# Fitting a helical minibinder to a hotdog fold thioesterase

This site on a bacterial hotdog fold thioesterase mixes two kinds of chemistry. Its strands expose leucine, valine and methionine, while glutamates and a few basic residues lie among and around them. A binder has to cover nonpolar surface without stripping water from charges that it then leaves unpaired.

Target sequence: MDYPQFDYSKTVMGALGIEMLEFSPERVVAVMPVTWKTHNPYGTLHGGVSVVMAETVASAGSYLFIDHQKQSAVGLEINANHIKSVAQGMVKATGKPVHIGKKTIVWEIHIVDETEDLVCISRCTMAILDKSKNEISNK

Starting minibinder, 68 residues: HRRRPTREELEEVVRRARKALRVAKRRGKNGKADDSDRLFIAKTIVYRLSEAGFPPEIIEEVVEEVLR

Computed backbone of the complex, before any changes:
Amino acid sequence: MDYPQFDYSKTVMGALGIEMLEFSPERVVAVMPVTWKTHNPYGTLHGGVSVVMAETVASAGSYLFIDHQKQSAVGLEINANHIKSVAQGMVKATGKPVHIGKKTIVWEIHIVDETEDLVCISRCTMAILDKSKNEISNK
Amino acid sequence: HRRRPTREELEEVVRRARKALRVAKRRGKNGKADDSDRLFIAKTIVYRLSEAGFPPEIIEEVVEEVLR
């Protein structure tokens, strides 16, 4: 359990109310309320907000597999399919690593509603960078 | 804007939470919902009853009753 303490207070995660429920090598679980802050103009969860949630799970979870004193994890690619609309309540993201390599970690993330119906399925690739030579030019 | 929560609102939250718990139990080991599923259900009850205006003591009782 030796990983960095993330402060979400002045981040998009804090603004959206994303909260971690489980944080282990087998899976990472997060929750988020669906409110006006997460809505698209039609009053349902914005698909891009689901992607923020999925990338948060993959990014934070990758720190379970790296030496955070020497390495960082940065987003490389994310894709998502949006299945069911959600207008209110809570959603839960469950992420599991499907590939753990020296330079990348690939995550699969499922987001469900309160009844466990699939809201979003996502795959996210995190690039593992050396901090001493860390050139995050695309960020 | 509703200022006074109703019995019907409470019953609907409980009904949804119990359904979610049944689903979580089917997914869990030995018919038991795992801890993260139980915590998600608890946070959902808290969120929805808080939105409806129920006092914290009632919310706590509902969480304990549903997840017992």

None of these binders has been made or assayed, so every structure and binding effect is a prediction. Each variant is compared with the parent sequence, meaning the best design so far. Swaps are always in the binder, and target residues are marked as such.

## Helix 2 along the strands and loops

The first swap is Y47→H, at a tyrosine that rests against target P33, G89 and M90. It is predicted to stabilize the complex greatly, and H47 enters the parent sequence. Histidine keeps those neighbours and adds a hydrogen bond to the backbone of target G89. The smaller ring probably places a polar atom where tyrosine cannot, outweighing a lost contact between binder V23 and target E116.

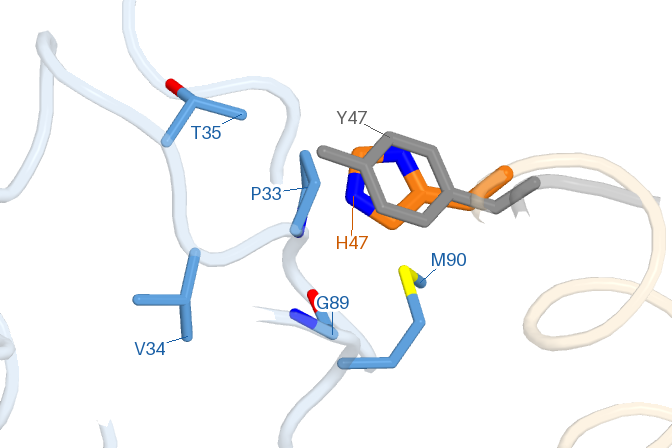
Y47→H beside target P33, G89 and M90, with the old side chain gray, the new one orange and target residues blue. Each close-up shows one of several predicted models, with close polar atoms joined by dashes; some don't hold up in repeat predictions, and the text doesn't count them.

Next door, R48→E replaces an arginine that touches target Q88 and forms a salt bridge with target E114. The modelled interaction gets much weaker. Glutamate puts a negative charge near target E114, which likely turns attraction into repulsion.

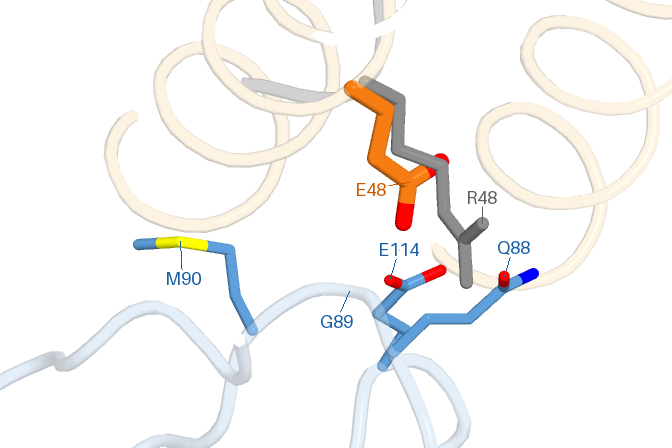
R48→E with target Q88 and E114.

F40→I changes a ring that lies across target V31, M90, V91, K92 and E114. The predicted effect is strongly negative. The variant cannot be placed reliably on the target, so its contacts are unknown. A short, branched side chain presumably cannot cover the same broad patch.

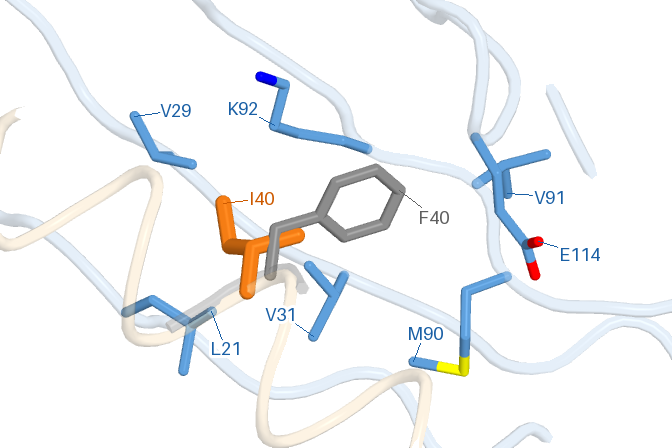
F40→I among target V31, M90, V91 and K92.

Binder K43 pairs with target E19 and leans on target L21. The swap K43→L is predicted to destabilize the complex. Leucine only grazes target E19, L21, V31 and M90, apparently too little to repay the lost salt bridge.

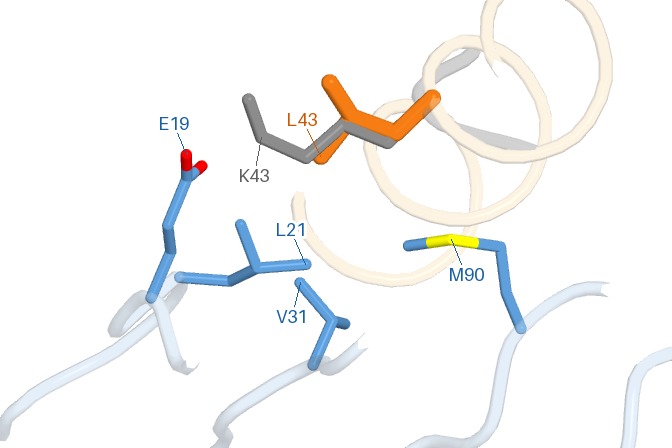
K43→L near target E19, L21, V31 and M90.

K43→M replaces the same salt-bridging lysine with a flexible, unbranched side chain. Predicted binding is weaker, so K43 stays. Methionine does settle against target E19 and V31, which suggests that packing alone cannot substitute for the positive charge.

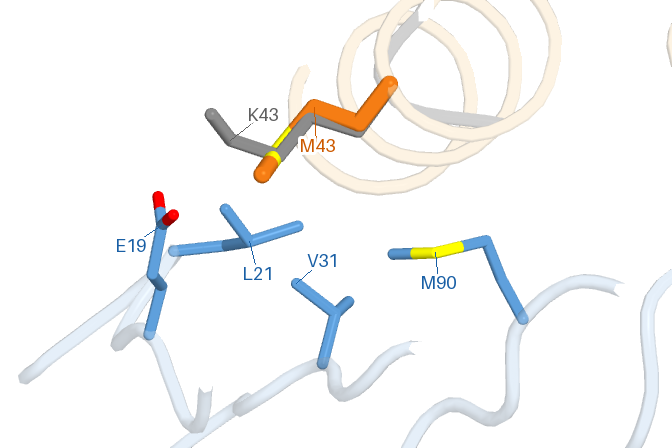
K43→M near target E19, L21, V31 and M90.

T44→S removes a methyl group from a residue touching target M90 and E114. The variant is superior by the score and becomes the parent sequence. Serine retains both contacts and gains a hydrogen bond to target E114, perhaps because its hydroxyl can turn more freely.

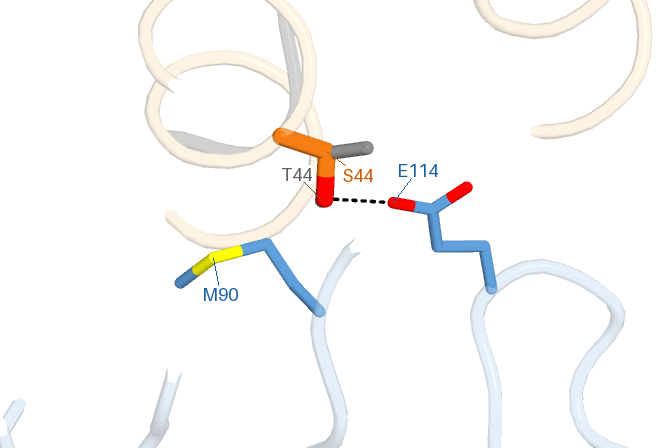
T44→S beside target M90 and E114.

D37→N and F40→G come together. The aspartate forms a salt bridge with target K92 while sitting near the like charge of target E116, and the phenylalanine covers the patch around target V31 and M90. The pair is predicted to destabilize the complex severely. No dependable binding geometry emerges. Losing the ring, losing the salt bridge and loosening the helix with glycine could all contribute.

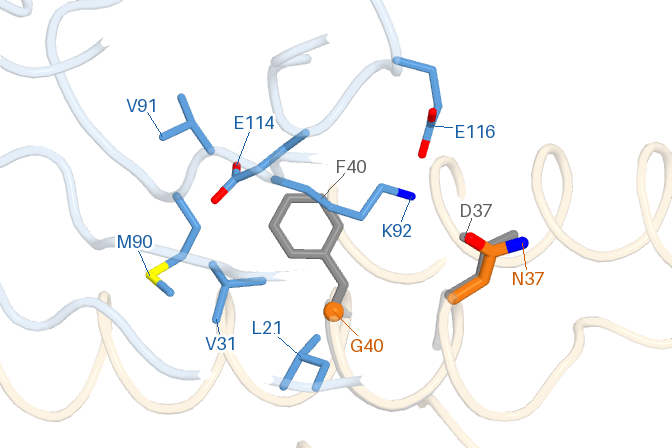
D37→N and F40→G, laid onto the parent's pose, with target V31, M90, K92 and E116.

## Helix 1 and the acidic loop

R16→Q and R27→Y replace two binder arginines. The first pairs with target E114, and the second with target E116, close to the positive target K92. Predicted binding is much weaker. Neither new residue holds a lasting contact, and binder F40 loses touch with target D113. The arginines plausibly tether helix 1 to this acidic loop.

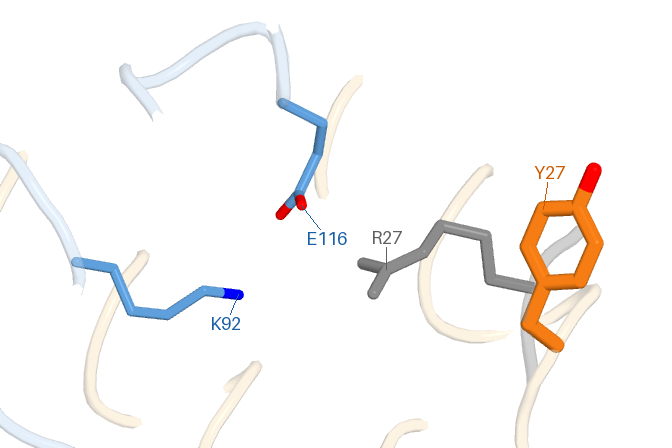
R27→Y, one swap of the pair, with target K92 and E116.

The next variant makes R27→Y alone, changing the partner of target E116 while keeping binder R16. It is inferior to the parent sequence by the score. Tyrosine again finds no steady partner, so the salt bridge seems worth having despite the nearby lysine. The milder loss here suggests that R16 also contributes.

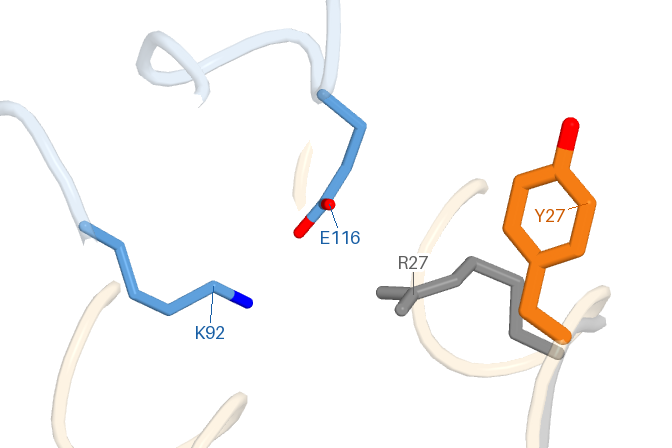
R27→Y alone, with target K92 and E116.

## Helix 2 from end to end

S36→A and L39→A shrink a serine that hydrogen bonds to target E22 and a leucine that touches target L21. The modelled interaction gets stronger, and both swaps are carried forward. Binder A36 gives up the hydrogen bond and sits against target V29, while A39 still reaches target L21. Alanine's preference for helices and a close nonpolar fit may both help, though this variant does not separate the swaps.

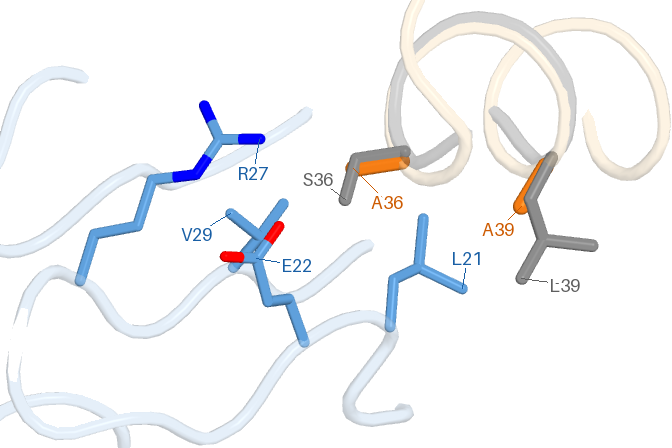
S36→A and L39→A with target L21, E22 and V29.

F40→V is combined with H47→Y, altering both the ring over target V31 and M90 and the histidine bonded to target G89. The predicted effect is large and negative. The binder's position becomes uncertain, leaving no contacts to interpret. Earlier variants make both swaps suspect, since tyrosine trails histidine at 47 and valine resembles the isoleucine tried at 40.

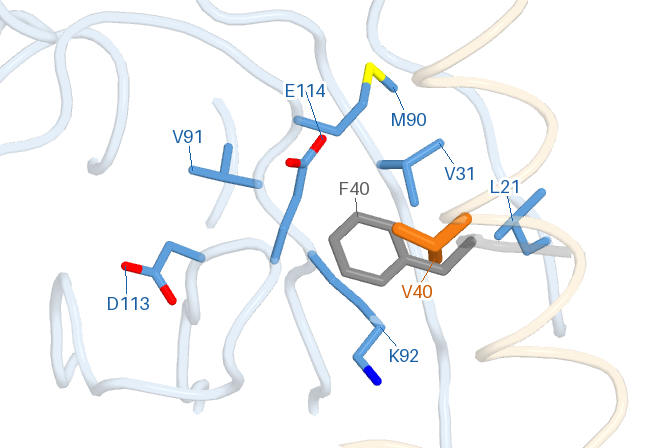
F40→V among target V31, M90, V91 and K92.

D35→E lengthens a residue with no stable target contact, while A39→L restores leucine beside target L21. Predicted binding is essentially unchanged, and the parent sequence stays. Binder E35 remains unengaged, and L39 touches target L21 as alanine does. Position 39 appears to tolerate either size, hinting that the earlier gain owes more to position 36.

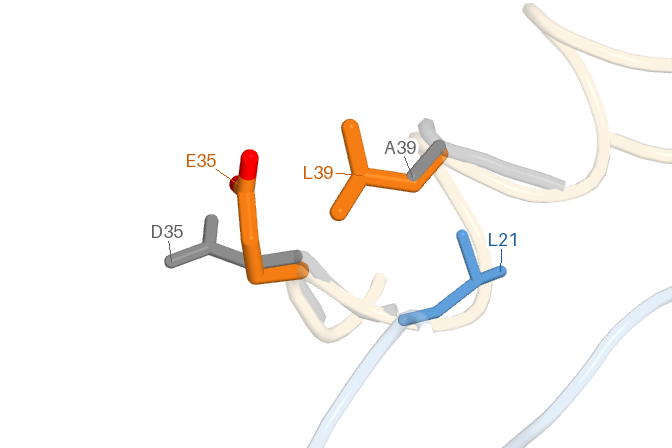
D35→E and A39→L with target L21.

H47→D and R48→Q change the hydrogen bond partner of target G89 and the salt bridge partner of target E114. The modelled interaction gets far weaker, with no trustworthy placement of the binder. One likely factor is the shift toward negative charge near an acidic loop, but neither swap is isolated.

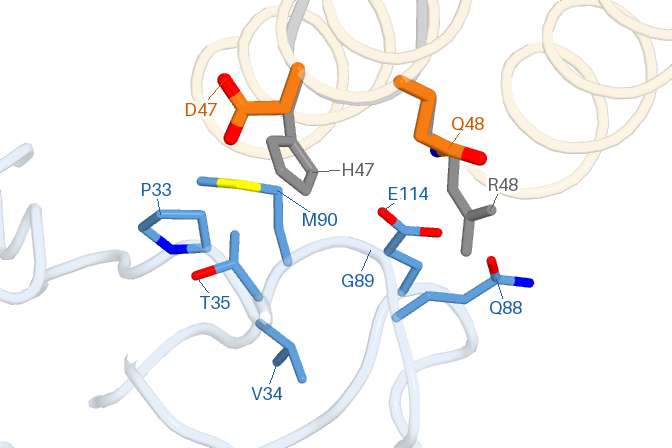
H47→D and R48→Q, laid onto the parent's pose, with target P33, G89, M90 and E114.

A36→L enlarges the alanine on target V29, and E51→R reverses the charge of a residue that just brushes target T35. This variant is markedly inferior by the score. Binder L36 touches target L21 and V29, while R51 has no steady partner. Elsewhere, binder D34 loses its salt bridge to target R27 and binder R48 stops packing against target E114, although binder R27 gains packing against target E116. Leucine may wedge the helix out of position, but the charge reversal could also matter.

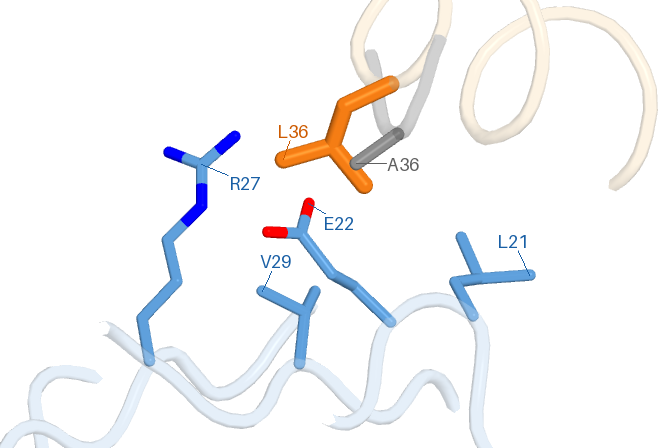
A36→L with target L21, E22, R27 and V29.

## The target-facing side of helix 1

A20→G and A24→V replace two alanines, the first skimming target E114 and the second making no regular contact. The predicted effect is positive, and both join the parent sequence. Binder G20 lightly touches target E114, T115 and E116, and V24 rests on target E116. Binder R16 now pairs with target E114, K19 meets target T115, and V23 meets target E116, although S44 loses its hydrogen bond. Together, the swaps may let helix 1 settle closer to the loop.

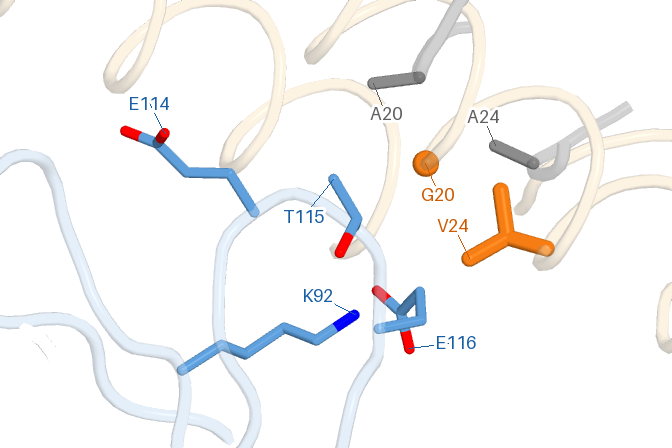
A20→G and A24→V beside target E114, T115 and E116.

V23→I adds a carbon to the valine lying against target E116. The predicted effect is about neutral, so valine is retained. Isoleucine also reaches target T115, and binder R16 gains packing against target E114. The contacts do not explain why these additions bring no benefit.

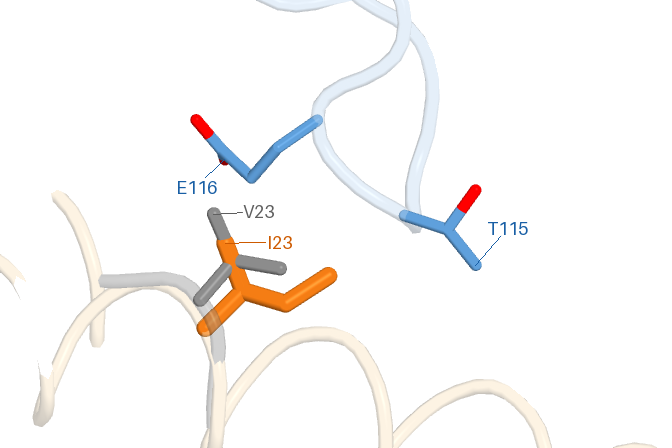
V23→I beside target T115 and E116.

## The basic residues of helix 2

K43→R and R48→P alter the lysine on target E19 and L21 and the arginine on target Q88, G89 and E114. Predicted binding is weaker, and neither swap is kept. Binder R43 preserves the salt bridge to target E19 but leaves target L21. Binder P48 makes no lasting contact, and H47 loses its hydrogen bond, possibly because proline distorts the helix. Binder R16 gains a salt bridge to target D113 but also approaches the like charge of target K84.

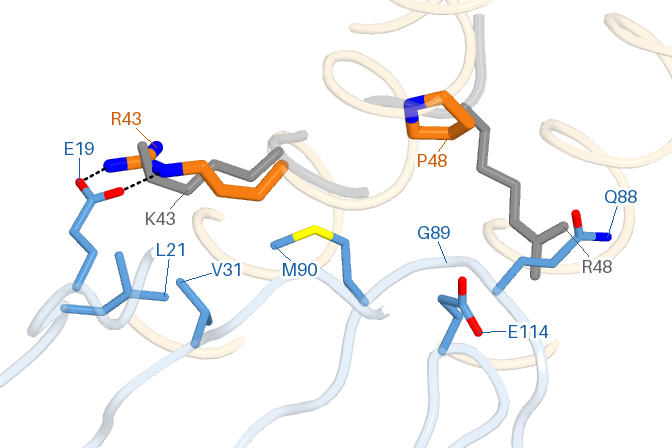
K43→R and R48→P with target E19, L21, G89 and E114.

## The whole interface

The best design carries A20→G, A24→V, S36→A, L39→A, T44→S and Y47→H. It is far superior to the start by the score, and its interface is predicted with confidence.

Final sequence: HRRRPTREELEEVVRRARKGLRVVKRRGKNGKADDADRAFIAKSIVHRLSEAGFPPEIIEEVVEEVLR

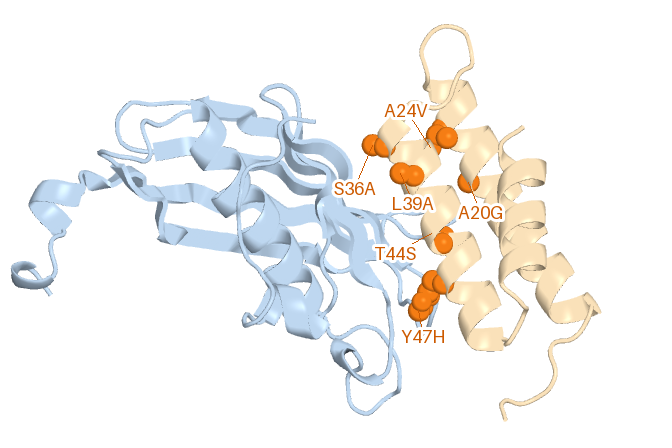
The final complex, with the target pale blue, the binder pale orange and side chains that differ from the start as orange spheres.

The predictions favor an interface built around binder F40, whose ring spans the target strands at V31, M90, V91 and K92. Along the same helix they prefer histidine at 47, within hydrogen bonding reach of the target G89 backbone, and serine over threonine at 44. Alanines at 36 and 39 are favored as a pair, though 39 seems to accept leucine too. On helix 1, glycine at 20 together with valine at 24 suits the acidic loop.

Around this core, the predictions favor positive side chains facing the target's glutamates: binder K43 for target E19, binder R16 and R48 for target E114, and binder R27 for target E116. They argue against a smaller residue at 40, an uncharged one at 27 or 43, and an acid at 48. Bulk at 36, asparagine at 37, aspartate at 47, proline at 48 and arginine at 51 also warrant caution, although each appears only alongside another swap.